A protein surface that mixes exposed strand backbone, charged side chains and aromatic rings poses a chemical problem: a binder must cover the nonpolar parts while replacing the hydrogen bonds that the polar parts make with water. The target here, a DUF427 domain-containing protein, presents such a surface to a 66-residue minibinder. Nothing has been tested at the bench, and all structures and effects on binding are computed.

Target sequence: MTSTQGHQGHTGQTGHTGHRITVEPGTEHVRVVHDGQVLAESRRPIVLRETGCPVRYYLPPEDVRTDLLTASDTRTHCPFKGDASYWSLPDAADLVWAYPDPKPEVAPIKDRFCFYETETVTG

Starting binder: QIEIYAKDYPSYEEFLKYFYKYVRQFMKQGMSEKQAKLHVVRIYLSMIPPAYAFAAELLKEIEAEQ

The predicted pose of the binder on its target:
Amino acid sequence: MTSTQGHQGHTGQTGHTGHRITVEPGTEHVRVVHDGQVLAESRRPIVLRETGCPVRYYLPPEDVRTDLLTASDTRTHCPFKGDASYWSLPDAADLVWAYPDPKPEVAPIKDRFCFYETETVTG
Amino acid sequence: QIEIYAKDYPSYEEFLKYFYKYVRQFMKQGMSEKQAKLHVVRIYLSMIPPAYAFAAELLKEIEAEQ
């Protein structure tokens, strides 16, 4: 007898009522500016939407001025996304993070940089 | 290494105990008290919902400080 269980690709993954995370390729033009310096600019964000949180844009490393980033000792541990590593800007500590080994439900954000403050570019 | 855990705090008072523990750690690294408070609350806001609501409320209070 073959199994009758179905496969679900992107169904809700939490055991917590009402908590949802989605990750999708976005079409937004995202730019990060700090004190007049463009630190990142991308048209290929992964858009992470999470219950109760603002939208976050995870940017490909090739669109980020990684030469300006310094690795931080700060780590955070999230039961839904995994363990984040942080990077600092020359005058702003821990405003950039990434998940080098994200949980399977959010795998598309792997190694992409997320900045605390971003802007979408219009026109 | 400073490690911050997203956890389901049983009350705002319990959340604040951990919040200030982390604030002291960043002050030892050279931040002013207000800078460290903003820093830690923003880390919580980057994390997940268990602490997000508490952190969002706390941010309003920090931003109202003179």

In the starting model, the binder's Ile2, Ile4 and Ala6 pair backbone to backbone with the target segment from Asp73 to His77. The binder's second helix lies against target Tyr86, Asp94, Trp97 and Tyr116, while the following loop and third helix reach target Cys53 and its neighbours. Each design is made from, and compared with, the best so far, called the reference. At first this is the starting binder.

The first design combines Ser46Glu and Tyr52Ser. Ser46, in the second helix, hydrogen-bonds to target Tyr86 and rests against Trp97; the binder's Tyr52, in the third helix, covers target Gly52, Cys53 and Pro54. The pair underperforms in silico. No reliable binding geometry emerges, so the cost could lie in placing a charge beside aromatic rings, in removing a large side chain, or in both.

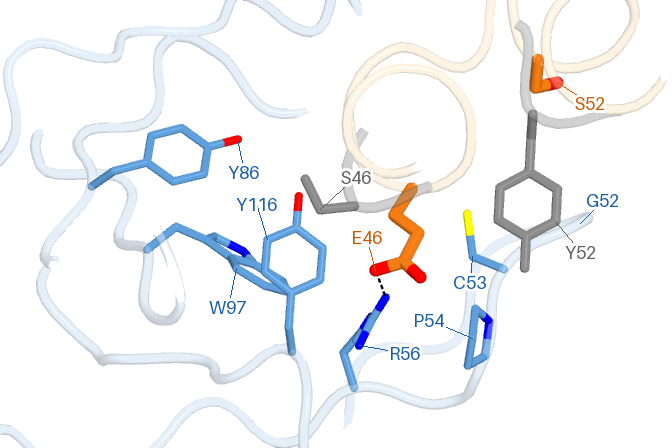
Ser46Glu and Tyr52Ser, with old side chains in gray, new ones in orange, and target residues including Cys53, Pro54, Tyr86 and Trp97 in blue. Only one of the repeated predictions is pictured each time, with dashes for its possible hydrogen bonds; a bond that most other predictions lack is treated as absent in the text.

Tyr52Gln alone replaces the ring over target Gly52, Cys53 and Pro54 with a flexible amide. Predicted binding is greatly reduced, and the binder cannot be placed with confidence. A plausible reading is that this largely nonpolar patch offers glutamine little in return for shedding its water.

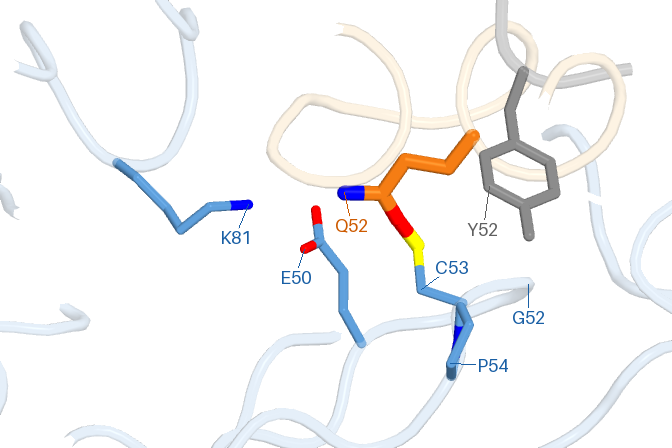
Tyr52Gln beside target Gly52, Cys53 and Pro54.

The next design carries Glu3Thr and Gln29Lys. Glu3, on the binder's strand, touches and hydrogen-bonds to target His77, whereas Gln29, in its first helix, has no lasting contact. This design comes out ahead in the prediction and becomes the reference. Thr3 lies against target Arg75, and Lys29 forms a salt bridge with target Asp73. The backbone of binder Arg42 also gains a hydrogen bond to target Tyr116, though Tyr52 leaves target Gly52. Both the charge pair and threonine's preference for strands may contribute.

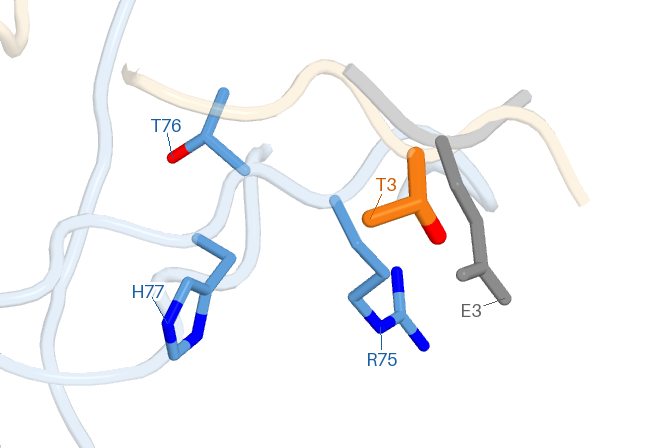
Glu3Thr with target Arg75, Thr76 and His77.

Ile2Val and Leu45Tyr alter residues that bond through their main chains: Ile2 to target Asp73 and Arg75, and Leu45, in the second helix, to target Arg56. Predicted binding is essentially unchanged, and the reference stands. Tyr45 reaches target Pro54 and Tyr116, and Tyr52 regains target Gly52, but hydrogen bonds to target Asp73, Arg56, Tyr86 and Tyr116 disappear. Added packing may roughly offset the lost polar contacts.

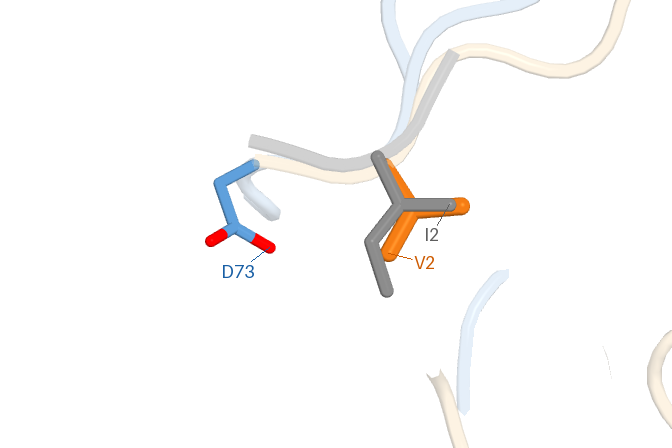
Ile2Val near target Asp73.

Ser46Met is next paired with Tyr52Val. In the reference, Ser46 bonds to target Tyr86 and touches Trp97 and Tyr116, while Tyr52 rests on target Cys53 and Pro54. The combination is predicted to be harmless, without a gain that would carry it forward. Met46 meets all three aromatic residues, and Val52 keeps only target Cys53. Since glutamine fares badly at position 52, nonpolar character may matter more there than a ring, at least alongside Met46.

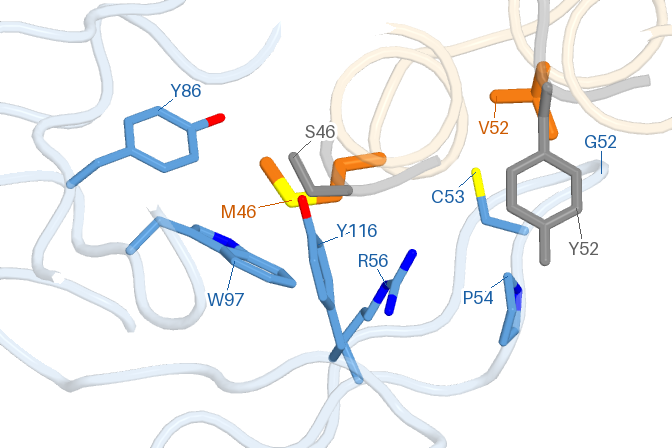
Ser46Met and Tyr52Val among target Cys53, Pro54, Tyr86, Trp97 and Tyr116.

Arg42Asp and Ile43Val change neighbours in the second helix. Arg42 lies against target Tyr116 and bonds to it through the backbone; Ile43 only grazes target Thr74, Thr76, Tyr86, Asp94 and Tyr116. The design comes out far behind in the prediction, with no dependable model of the complex. Reversing a charge near target Asp94 could cause repulsion, although the smaller valine may share the blame.

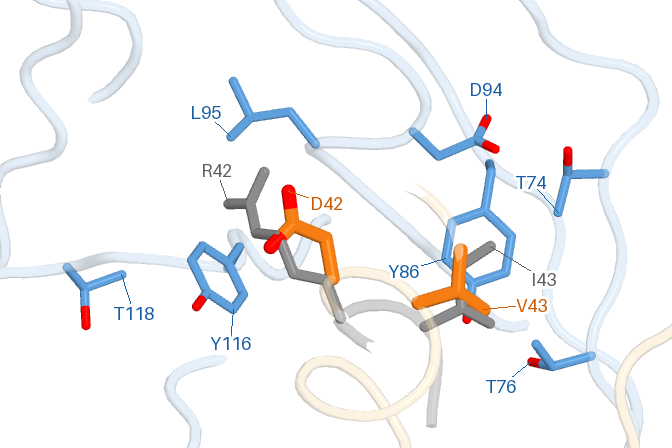
Arg42Asp and Ile43Val with target Thr74, Thr76, Tyr86, Asp94 and Tyr116.

Ser46Met now appears by itself, again removing the hydroxyl that bonds to target Tyr86. It runs about level with the reference in silico and is not kept. Methionine contacts target Trp97 and Tyr116, while the backbone bond from binder Arg42 to Tyr116 is lost. Serine's hydrogen bond thus seems dispensable when a flexible, nonpolar side chain takes its place.

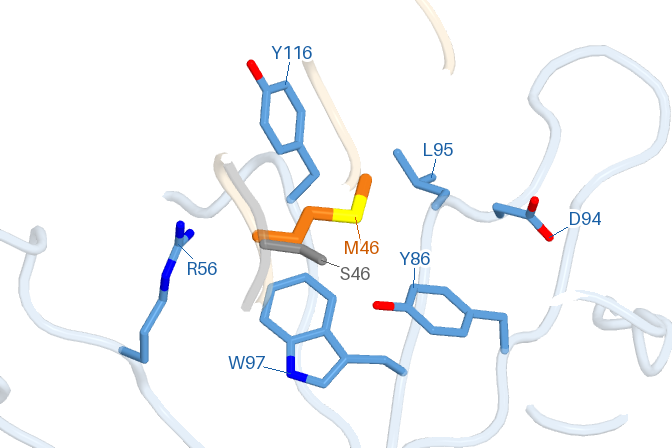
Ser46Met beside target Tyr86, Trp97 and Tyr116.

Tyr5Asn shortens a strand residue whose ring leans on target His77. The mutation is predicted to be harmful. Asparagine scarcely reaches the histidine, and target Tyr116 loses both its hydrogen bond with binder Arg42 and its contact with Ser46. The ring probably reinforces the strand pairing, and asparagine is also a poorer strand former.

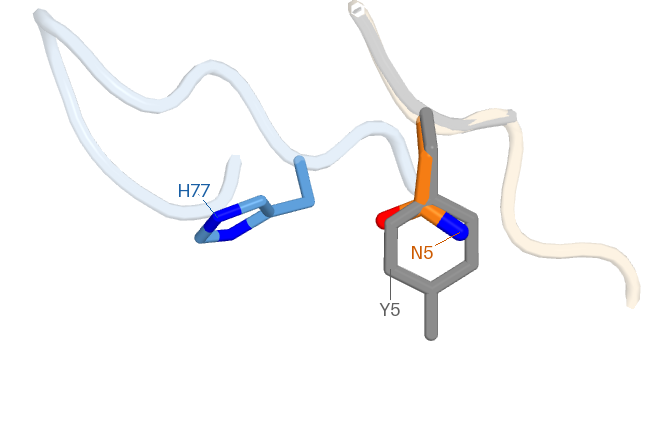
Tyr5Asn opposite target His77.

Another design joins Phe26Gln to Tyr52Phe. Phe26, in the first helix, just brushes target Thr74 and Asp94, and Tyr52 covers target Cys53 and Pro54. Predicted binding falls sharply, leaving no trustworthy contacts to explain why. Glutamine might disturb the binder's own hydrophobic packing, but an effect of removing the tyrosine hydroxyl cannot be excluded.

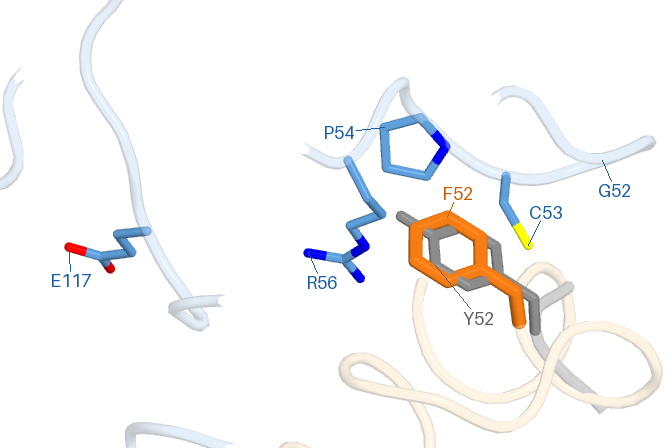
Tyr52Phe with target Gly52, Cys53 and Pro54.

His39Tyr and Ser46Tyr put phenol rings on the second helix. His39 sits against target Ala93 and Asp94, hydrogen-bonding to the latter, and Ser46 faces target Tyr86, Trp97 and Tyr116. The design underperforms badly in silico, and its placement is uncertain. A rigid ring may not fit where serine and methionine both do, or the histidine's bond may be missed.

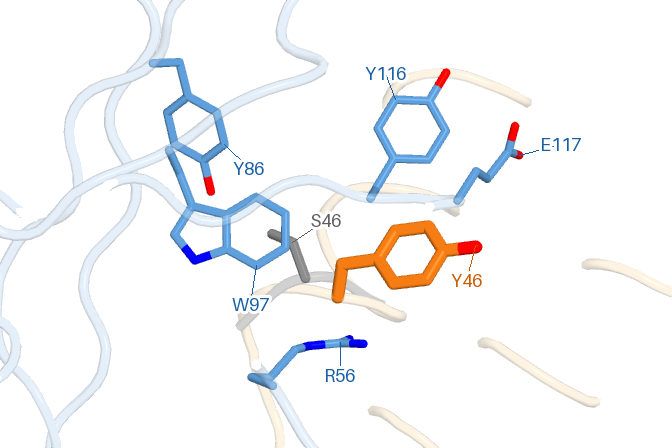
Ser46Tyr among target Arg56, Tyr86, Trp97 and Tyr116.

Ile2Val returns with Arg42Leu, changing the residue paired with target Asp73 and Arg75 and the one lying on target Tyr116. Predicted binding is reduced. Val2 retains only its pairing with Arg75; Leu42 still touches Tyr116 but lacks the backbone bond, and binder Ser46 loses contact with that ring. Because Val2 is tolerated alongside Tyr45, suspicion leans toward the loss of arginine, though neither mutation is tested alone.

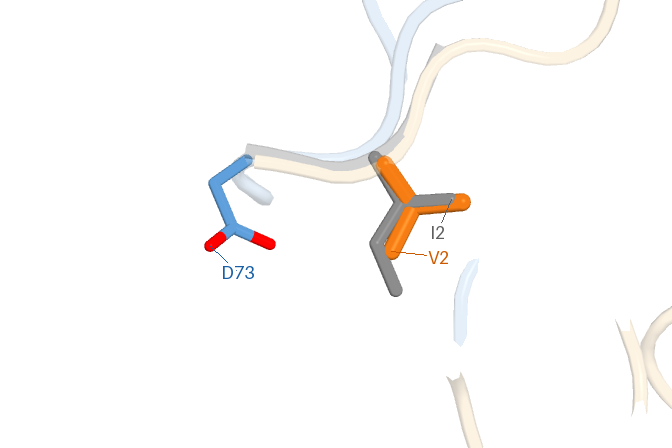
Ile2Val and target Asp73.

Pro49Gly and Glu57Tyr come next. Pro49, in the loop after the second helix, nestles against target His19, Glu50 and Cys53; Glu57, in the binder's third helix, makes no persistent contact. The design outperforms the reference in silico and replaces it, with Thr3 and Lys29 retained. Gly49 only skims target Glu50 and Phe80, and Tyr57 finds no steady partner, so the contacts do not explain the gain. Glycine may let the loop settle differently.

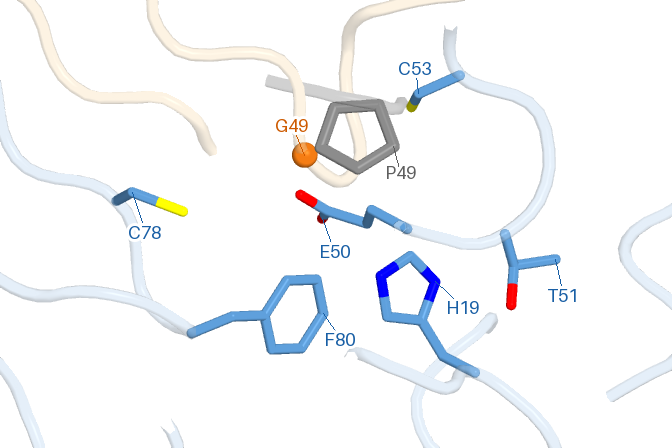
Pro49Gly with target His19, Glu50, Cys53 and Phe80.

Ile48Gln changes the adjacent loop residue, which in this reference lies against target Glu50, Cys53 and Arg56. Predicted binding is greatly improved, making this the new reference. Gln48 keeps contact with Cys53 and Arg56 and adds a hydrogen bond to the backbone of target Pro54. Binder Ile43 now settles against target Tyr86 and Asp94, although binder Ser46 gives up its bond to Tyr86. An amide probably suits these surroundings because it can satisfy polar groups that isoleucine merely covers.

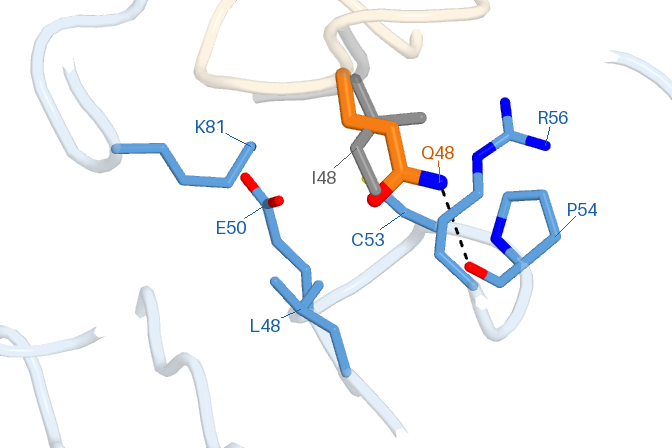
Ile48Gln among target Glu50, Cys53, Pro54 and Arg56.

Arg42Leu is then combined with Leu45Phe. Arg42 at this stage bonds to the backbone of target Ala93 and rests on Tyr116, while the main chain of binder Leu45 bonds to target Arg56. The pair is predicted to be very harmful. Both new side chains touch Tyr116 and the main-chain bond survives, but the Ala93 bond is gone and the binder shifts, parting Thr3 from target Thr76 and Gln48 from target Arg56. Extra hydrophobic contact apparently cannot make up for the disturbed fit.

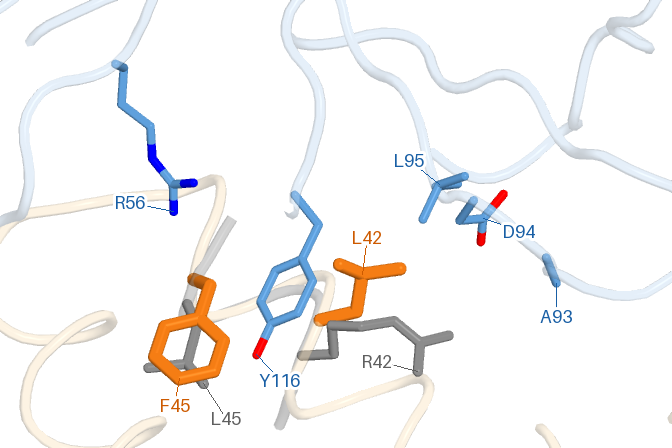
Arg42Leu and Leu45Phe with target Arg56, Ala93 and Tyr116.

Ile2Trp and Gln48Ile enlarge the strand residue paired with target Arg75 and remove the amide bonded to target Pro54. In the prediction, this design comes out far behind. Trp2 preserves the backbone pairing, but Ile48 cannot make the side-chain hydrogen bond, and binder Ile43 withdraws from target Tyr86 and Asp94. This mirrors Ile48Gln, so the reversal probably accounts for much of the loss; tryptophan's share is unknown.

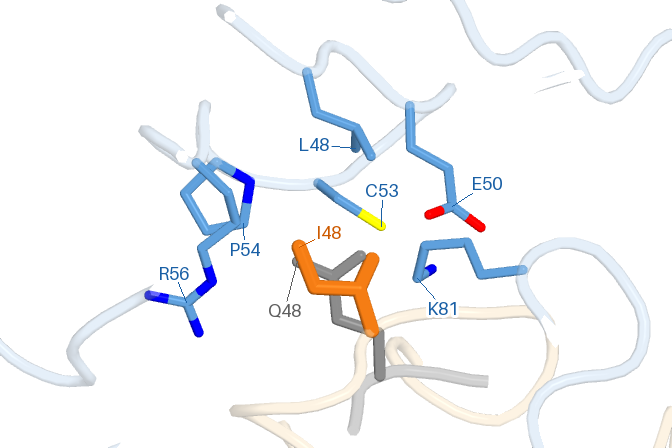
Gln48Ile beside target Glu50, Cys53, Pro54 and Arg56.

Gln1Trp and His39Val replace the binder's N-terminal residue, which touches target Asp73, and the histidine that engages target Ala93 and Asp94. The design underperforms in silico. Trp1 spreads over target Asp73 and Arg75, whereas Val39 hardly reaches the histidine's partners. Binder Gln48 trades its bond to target Pro54 for bonds to Glu50 and Arg56. The lost bond to Asp94 is a plausible cause, as is this rearrangement.

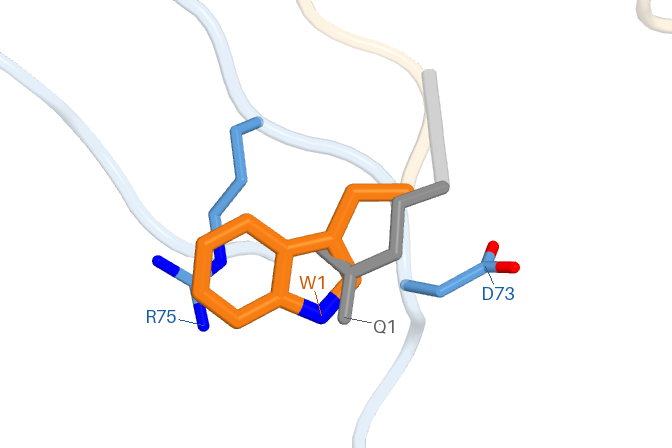
Gln1Trp with target Asp73 and Arg75.

The best design overall is therefore the one carrying Glu3Thr, Gln29Lys, Ile48Gln, Pro49Gly and Glu57Tyr. It comes out far ahead of the starting binder in the prediction, and its interface is modelled with confidence.

Final binder: QITIYAKDYPSYEEFLKYFYKYVRQFMKKGMSEKQAKLHVVRIYLSMQGPAYAFAAYLLKEIEAEQ

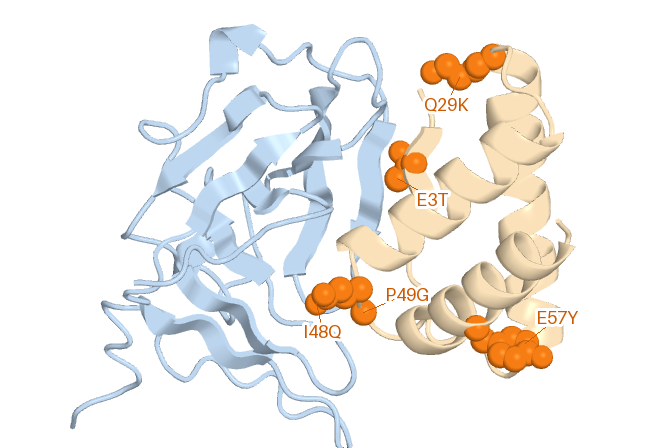
The whole final complex, with the target in pale blue, the binder in pale orange and side chains that differ from the start as orange spheres.

For this target, the predictions favor a binder strand paired with target Arg75 and His77, supported by tyrosine rather than asparagine at binder position 5. Thr3 and Lys29 are favored together, with the lysine meeting target Asp73. The clearest single gain comes from glutamine at position 48, within hydrogen-bonding reach of the backbone of target Pro54. Next to it, Gly49, favored jointly with Tyr57, bonds through its backbone to target Glu50 in the final model.

Along the second helix, the predictions favor keeping His39 by target Asp94 and Arg42 by target Ala93 and Tyr116, although this evidence comes entirely from paired mutations. Binder position 46 accepts serine or methionine against target Trp97, while designs with glutamate or tyrosine there fall behind, as does the one that replaces binder Phe26. Position 52 appears to need nonpolar surface against target Cys53, supplied by tyrosine or, alongside Met46, by valine; glutamine there is best avoided, and possibly serine too.